# Substitutions in a nanobody against a GFA family protein

The target is a GFA family protein from Sphingomonadaceae.

Target sequence: MIIASCHCGGVELELPRAPEEILQCNCSICRKSGFMGVYYRDGEVAVRGAVDGYVRSDMAEPPCMTMWRCKTCGILTHWTLLDEWPYADMPRPDRMGVNARLLDPALIEGLPVQHNDGASM

Starting nanobody, numbered sequentially rather than by an antibody scheme: QVQLVESGGGLAKPGGSLRLSCVATGTIFSGATLGWYRQAPGKDRELVAEIFGRSSPIYADSVKGRFTISRDDAKNAVYLQMSDLKSEDTAVYYCNIFRLYIGDRGVRLDLYWGQGTRVTVSS

A model of the two together, with the target as the first chain:
């Protein structure tokens, strides 16, 4: 069991295993926030503590995800997909993202990095 | 440019075994969900098994304990080991890969299907 936490400790994420890779996106929210993605299934990560949600309203498509941050210190902790999936002809992925910056650096050092060009999407 | 090629289907007797393989070109498995689906005559396509990273695989109830999904990243391949086959397992089996991309203008799911490999289980 691995615990990732925000800066103030008010939010904890309980991970079932160490990540195997980092998914780094250059889209505007990842660039501005410094979010580094590691992915799990929705039910694999337990989140404890008070969080605020931001449903991404900047997208041209129907919004489909919430970016979550610690209510106290503001650190972006994870994202989830909306339960009411807005794309009728696509399957909803069983996926959430955790901010790898919240993990012990020893757990993420040297992991392969996949780069996504989200800014061009 | 992404291509998925299934193999390993064929005729089996009840209680028998088959191993399906799916080799991908034009992509890697990083960040992707890998799955096996099947479609029996006159029925809708249904999930058989899926795997994402090192998460526990998901299986349809009808195949739990009999089928095992696995991956070999060095060969860029996903497998379905089918054991204790039953007549109800007769179907065309498809592998798929999907990958979620989230960007500034929305979401794109890249969803790729193989051509399918037929499995027939009969006496």
């Amino acid at each position: 069991m691995i615990i990732a936490s925000c800066h103030c400790g008010g939010v904890e994420l309980e991970l079932p295993r160490a990540p195997e890779e980092i998914l780094q996106c250059n889209c505007s929210i990842c660039r501005k926030s410094g979010f580094m993605g590691v992915y799990y299934r929705d039910g694999e990560v337990a989140v404890r503590g008070a969080v605020d949600g931001y449903v991404r309203s900047d997208m041209a498509e129907p919004p489909c995800m919430t970016m979550w941050r610690c209510k106290t210190c503001g650190i972006l902790t994870h994202w989830t997909l909306l339960d009411e999936w807005p794309y009728a002809d696509m399957p909803r992925p069983d996926r959430m993202g955790v901010n790898a910056r919240l993990l012990d650096p020893a757990l993420i050092e040297g992991l392969p990095v996949q780069h996504n060009d989200g800014a061009s999407m | 440019q992404v291509q998925l090629v299934e193999s390993g289907g064929g005729l089996a007797k009840p209680g028998g075994s088959l191993r399906l393989s799916c080799v991908a070109t034009g992509t890697i498995f990083s960040g992707a969900t890998l799955g096996w689906y099947r479609q029996a005559p006159g029925k809708d396509r249904e999930l058989v098994a899926e795997i994402f990273g090192r998460s526990s695989p998901i299986y349809a109830d009808s195949v739990k304990g009999r089928f095992t999904i696995s991956r070999d990243d060095a060969k860029n391949a996903v497998y379905l080991q089918m054991s204790d086959l039953k007549s109800e397992d007769t179907a065309v089996y498809y592998c798929n890969i999907f990958r979620l991309y989230i960007g500034d203008r929305g979401v794109r799911l890249d969803l790729y299907w193989g051509q399918g490999t037929r499995v027939t289980v009969s006496s």

Every structure and every effect on binding described here comes from computation, not experiment.

## Trial 1: T33Q

T33Q, in CDR1, is predicted to stabilize the complex. The nanobody's Thr33 hydrogen-bonds to target Arg95, and Gln33 keeps that bond with a longer, more flexible side chain. The backbone of nanobody Ile102 also gains a hydrogen bond to target Asn116. Glutamine may meet the arginine at a better angle, but the local contacts do not explain the gain. This design becomes the incumbent, the best so far and the basis for the next trial.

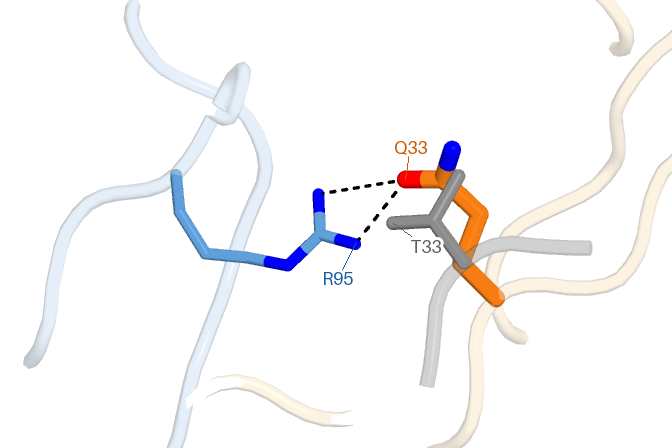
T33Q beside target Arg95, with the old side chain in gray, the new one in orange and the target in blue. Throughout, dashed lines are the polar contacts of just the one model drawn; only those that persist from model to model count as bonds in the text.

## Trial 2: F52L

In CDR2, F52L is computed to be about neutral. Phe52 rests against target Tyr39, Tyr40, Arg41 and Arg95, and the smaller leucine reaches all but Tyr39. Nearby, nanobody Ser55 and Ser56 gain hydrogen bonds, while Arg54 loses its salt bridge to target Glu20 and CDR3 loses contacts with target Asn116. These changes plausibly cancel, and the incumbent keeps Phe52.

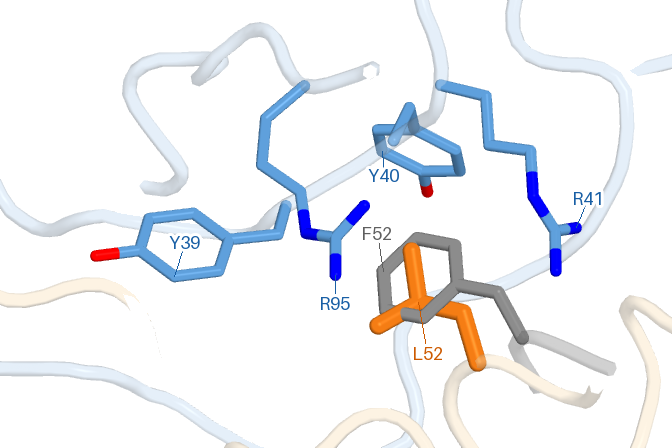
F52L with target Tyr39, Tyr40, Arg41 and Arg95.

## Trial 3: E50S

The CDR2 substitution E50S is predicted to destabilize the complex. Glu50 forms a salt bridge with target Arg41, whereas serine, short and uncharged, finds no lasting partner on the target. Losing the charge pair is the likely cost, perhaps compounded by the loss of a backbone hydrogen bond between nanobody Arg54 and target Glu20. Glu50 stays.

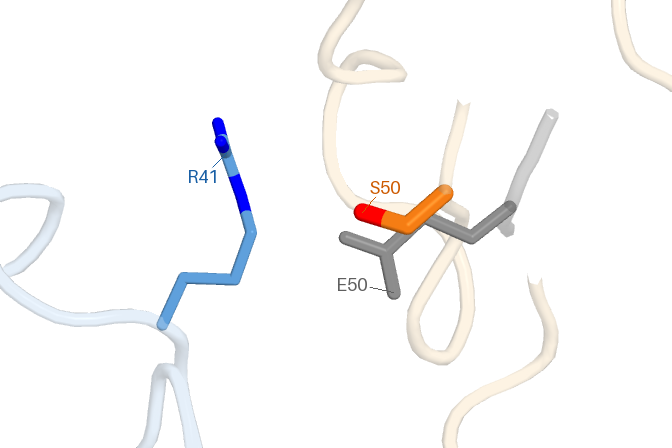
E50S next to target Arg41.

## Trial 4: G31F

Back in CDR1, G31F is computed to be favorable. In the incumbent, Gly31 only grazes target Glu21. Phe31 makes a backbone hydrogen bond to that residue and lies against target Glu21, Ile22, Leu23, Tyr39 and Gln114. The ring probably helps by covering a partly hydrophobic surface that glycine, having no side chain, leaves bare. G31F joins T33Q in the incumbent.

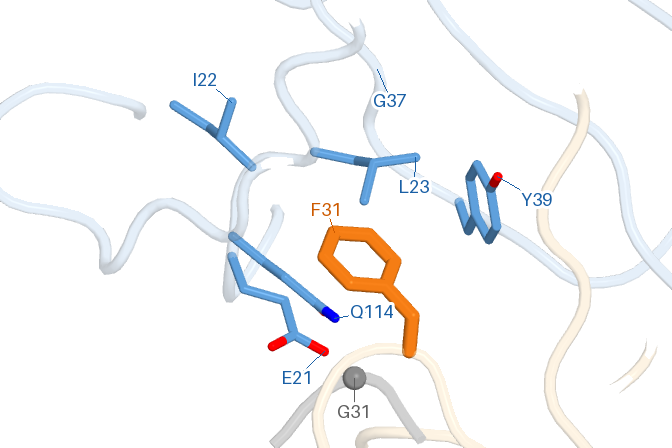
G31F among target Glu21, Ile22, Leu23, Tyr39 and Gln114.

## Trial 5: D104L

D104L, in CDR3, is computed to be unfavorable. Asp104 sits against target Cys27 and Ser28, hydrogen-bonds to both the backbone and the side chain of Ser28, and forms a salt bridge with target Arg56. Leucine retains only the main-chain hydrogen bond to target Gly118. Removing the carboxylate should ease any repulsion from nearby target Asp58, but that apparently does not repay the lost interactions. The incumbent is unchanged.

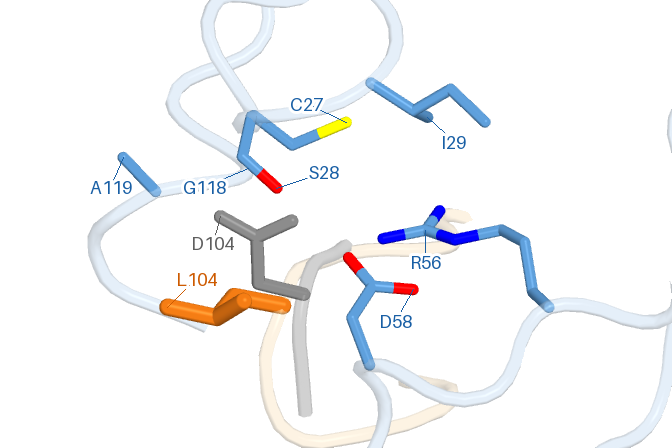
D104L with target Cys27, Ser28, Arg56, Asp58 and Gly118.

## Trial 6: R105L

At the next CDR3 position, R105L leaves the predicted stability about where it was. Arg105 lies against target Ala60 and Met121 and shares a main-chain hydrogen bond with Met121. Leucine gives up Ala60 but keeps both interactions with Met121, whose backbone now also bonds to nanobody Asp104 and Gly106. The positive charge seems dispensable, as one might expect where main chain and aliphatic packing do the work. Without a gain, Arg105 remains.

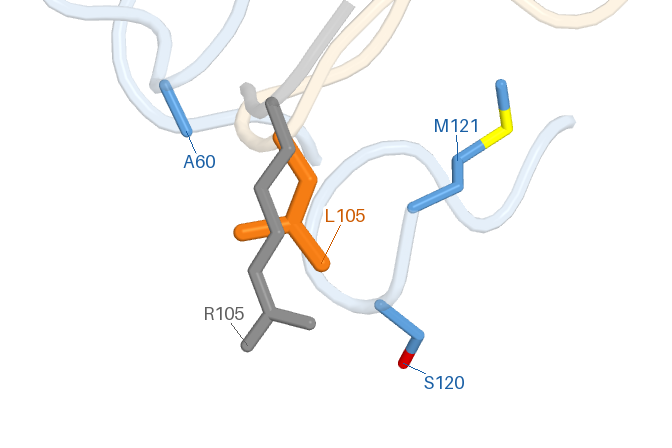
R105L alongside target Ala60, Ser120 and Met121.

## Trial 7: E50A

With E50A in CDR2, the prediction is a destabilized complex. Alanine scarcely reaches target Arg41 and cannot replace the glutamate's salt bridge. Nanobody Gln33 switches its hydrogen bond from target Arg95 to Arg41, and Ser55 no longer packs against Arg41. Since serine and alanine both fall short, the charge pair appears worth keeping even though it places Glu50 near the like charge of target Asp94. The substitution is dropped.

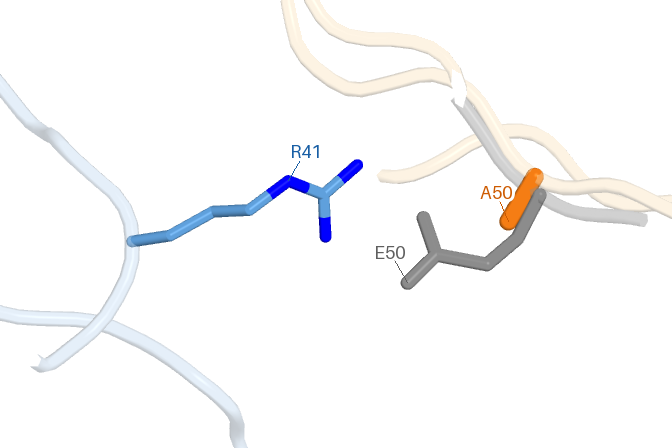
E50A next to target Arg41.

## Trial 8: R54K

The conservative CDR2 substitution R54K is computed to make little difference. Arg54 engages target Glu20 through packing, a salt bridge and a backbone hydrogen bond, while lysine keeps only the packing. The contacts alone would suggest a penalty, so this salt bridge may be worth less than the one at position 50, or lysine's charge may still attract Glu20 from farther away. The incumbent retains Arg54.

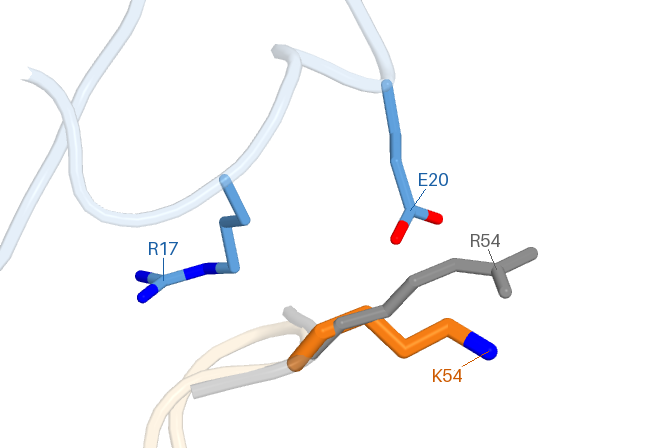
R54K with target Arg17 and Glu20.

## Trial 9: F52I

F52I, also in CDR2, is predicted to destabilize the complex. Isoleucine stays against target Arg41 and Arg95 but loses the phenylalanine's contacts with Tyr39 and Tyr40. The hydrogen bond from nanobody Gln33 to target Arg95 goes too, as does the salt bridge from nanobody Arg54 to target Glu20.

Leucine, tolerated in an earlier incumbent, is the same size but preserves the Tyr40 contact and the Gln33 bond. Shape may therefore matter, with isoleucine's branch close to the backbone fitting less well. Phe52 is kept.

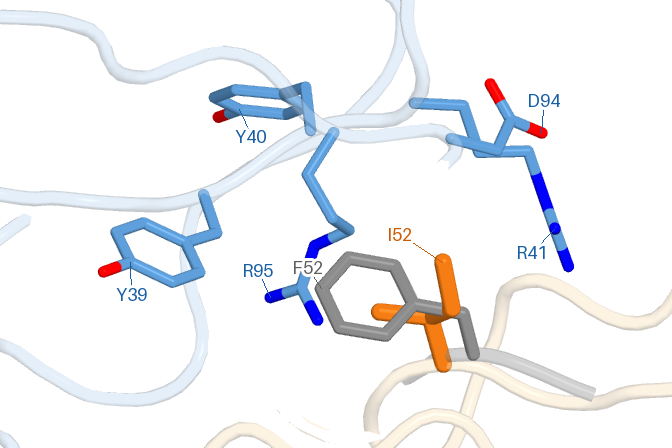
F52I with target Tyr39, Tyr40, Arg41 and Arg95.

## Trial 10: L100F

In CDR3, L100F is computed to be neither favorable nor unfavorable. Leu100 touches target Pro93 and Arg95 and makes a backbone hydrogen bond to target Tyr39. Phenylalanine keeps Pro93 and reaches target Leu81 and Trp85, but gives up Arg95 and the hydrogen bond. This looks like an even trade, and Leu100 stays.

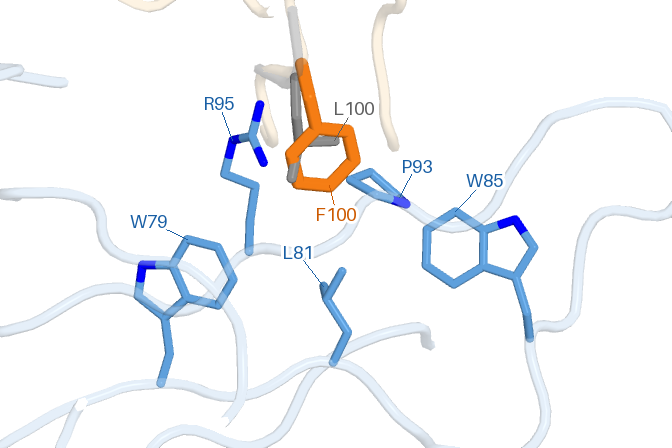
L100F among target Trp79, Leu81, Trp85, Pro93 and Arg95.

## Trial 11: I102W

The CDR3 substitution I102W is predicted to stabilize the complex. Ile102 packs against target Met65 and Trp79, with a backbone hydrogen bond to target Asn116. Tryptophan preserves all of this and extends to target Cys27, Cys30 and Met67. Polarizable sulfur atoms pack well against aromatic rings, so the broad indole probably fills this sulfur-rich site more completely.

The surrounding loop adjusts as well. Nanobody Asp104 loses its salt bridge to target Arg56, which now hydrogen-bonds to the backbone of nanobody Gly103, and Val107 comes against target Cys64. I102W is carried forward with T33Q and G31F.

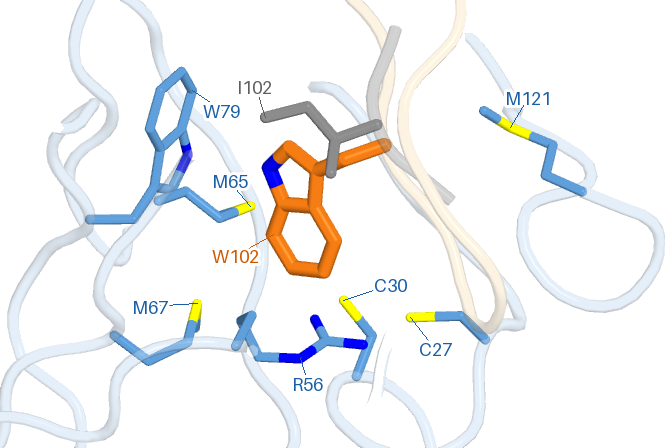
I102W among target Cys27, Cys30, Met65, Met67 and Trp79.

## Trial 12: G103D

G103D, the next position along CDR3, is computed to be strongly unfavorable. Aspartate keeps the glycine's backbone hydrogen bond to target Arg56 and adds packing against target Gly118 and Met121, while nanobody Tyr101 loses its contact with Met121. These shifts do not account for so large a penalty. The loop may need glycine's conformational freedom, or the carboxylate may be partly buried without a partner. The incumbent keeps Gly103.

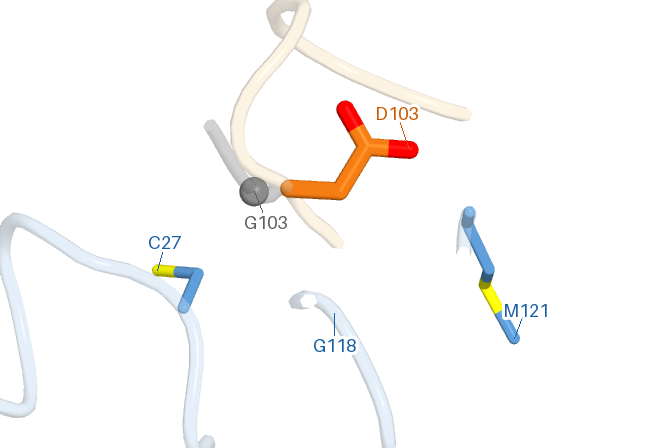
G103D with target Cys27, Gly118 and Met121.

## Trial 13: L100F

Tried again with Trp102 in place, L100F has essentially no predicted effect on stability. In this incumbent, Leu100 already contacts target Trp79, Leu81 and Pro93 and makes its backbone hydrogen bond to target Tyr39. Phenylalanine reproduces those interactions, while nanobody Tyr101 and Val107 lose contact with target Met121 and Cys64, respectively. In both backgrounds the site seems to accept a ring without rewarding it, so leucine remains.

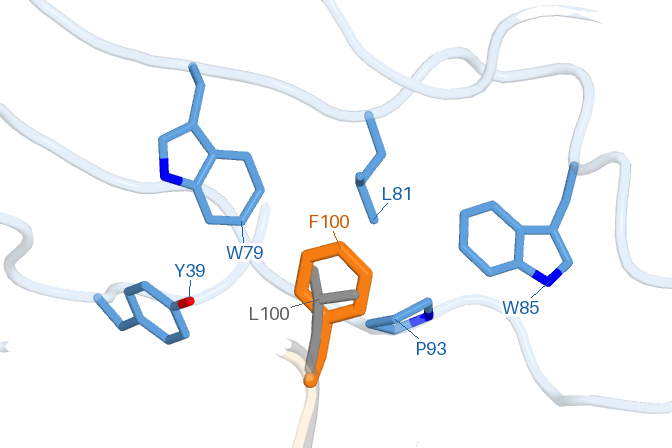
L100F with target Tyr39, Trp79, Leu81, Trp85 and Pro93.

## Trial 14: Y101K

Y101K, in CDR3, is predicted to destabilize the complex. Tyr101 spans target Leu23, Asn116 and Met121, of which lysine holds only Met121. Neighboring Leu100 also loses its backbone hydrogen bond to target Tyr39. A slender, charged chain is probably a poor replacement for a flat ring here, even though nanobody Asp104 regains its salt bridge to target Arg56. Tyr101 is retained.

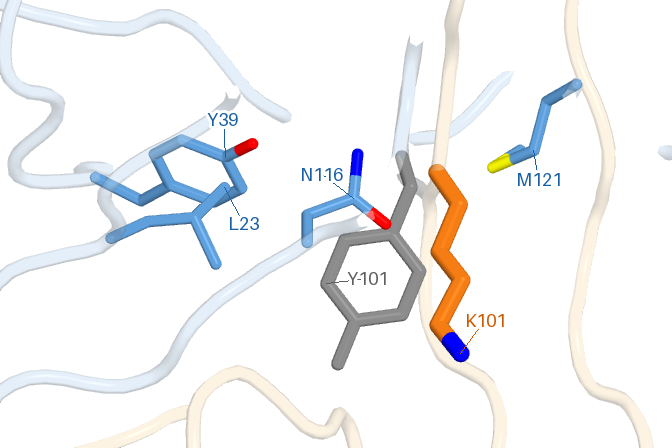
Y101K beside target Leu23, Tyr39, Asn116 and Met121.

## Trial 15: F31W

In CDR1, F31W is computed to be highly unfavorable. Tryptophan touches the same target residues as phenylalanine (Glu21, Ile22, Leu23, Tyr39 and Gln114) and keeps the backbone hydrogen bond, so its own contacts do not explain the result. The losses appear in CDR3, where Leu100 parts from target Tyr39 and Leu81, and Leu109 from target Pro93. The larger ring may overfill the site and shift how the nanobody sits. Phe31 stays.

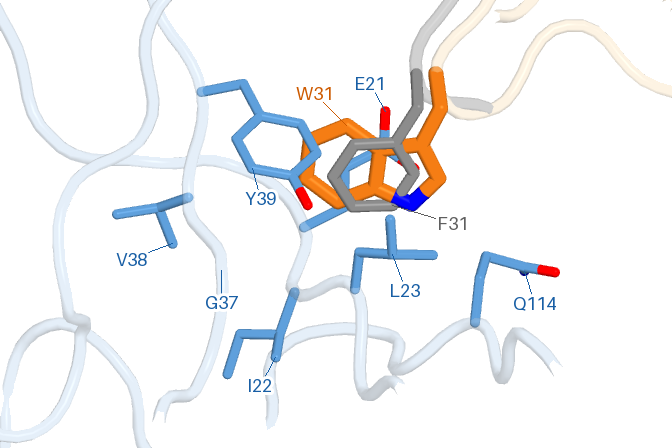
F31W among target Glu21, Ile22, Leu23, Tyr39 and Gln114.

## The design with T33Q, G31F and I102W

The best design overall carries T33Q, G31F and I102W. Together they are predicted to stabilize the complex greatly relative to the start, and the interface is modelled with confidence.

Final sequence: QVQLVESGGGLAKPGGSLRLSCVATGTIFSFAQLGWYRQAPGKDRELVAEIFGRSSPIYADSVKGRFTISRDDAKNAVYLQMSDLKSEDTAVYYCNIFRLYWGDRGVRLDLYWGQGTRVTVSS

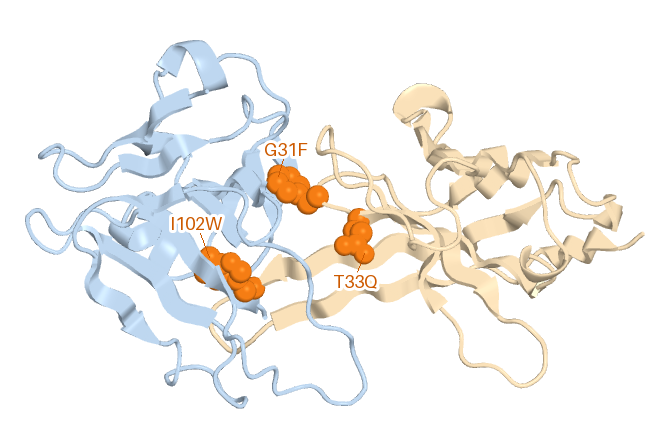
The whole final complex, with the target in pale blue, the nanobody in pale orange and the side chains that differ from the start as orange spheres.

## What this target wants from a binder

The predictions favor aromatic side chains sized to their sites. Nanobody position 31 does best with phenylalanine against target Ile22, Leu23 and Tyr39, and position 102 with tryptophan among the target's cysteines and methionines. The nanobody's Phe52 and Tyr101 are worth keeping, although leucine is tolerated at 52, and either leucine or phenylalanine serves at 100.

Among the nanobody's polar residues, the predictions favor Gln33 facing target Arg95, Glu50 paired with target Arg41, and Asp104 beside target Ser28, though the last was tested only before Trp102 arrived. Positions 54 and 105 appear more forgiving, accepting lysine and leucine, respectively.

The computed results argue against a small neutral residue at 50, isoleucine at 52, lysine at 101 and leucine at 104. They argue most strongly against tryptophan at 31 and aspartate in place of Gly103, even though each keeps or extends its own contacts with the target.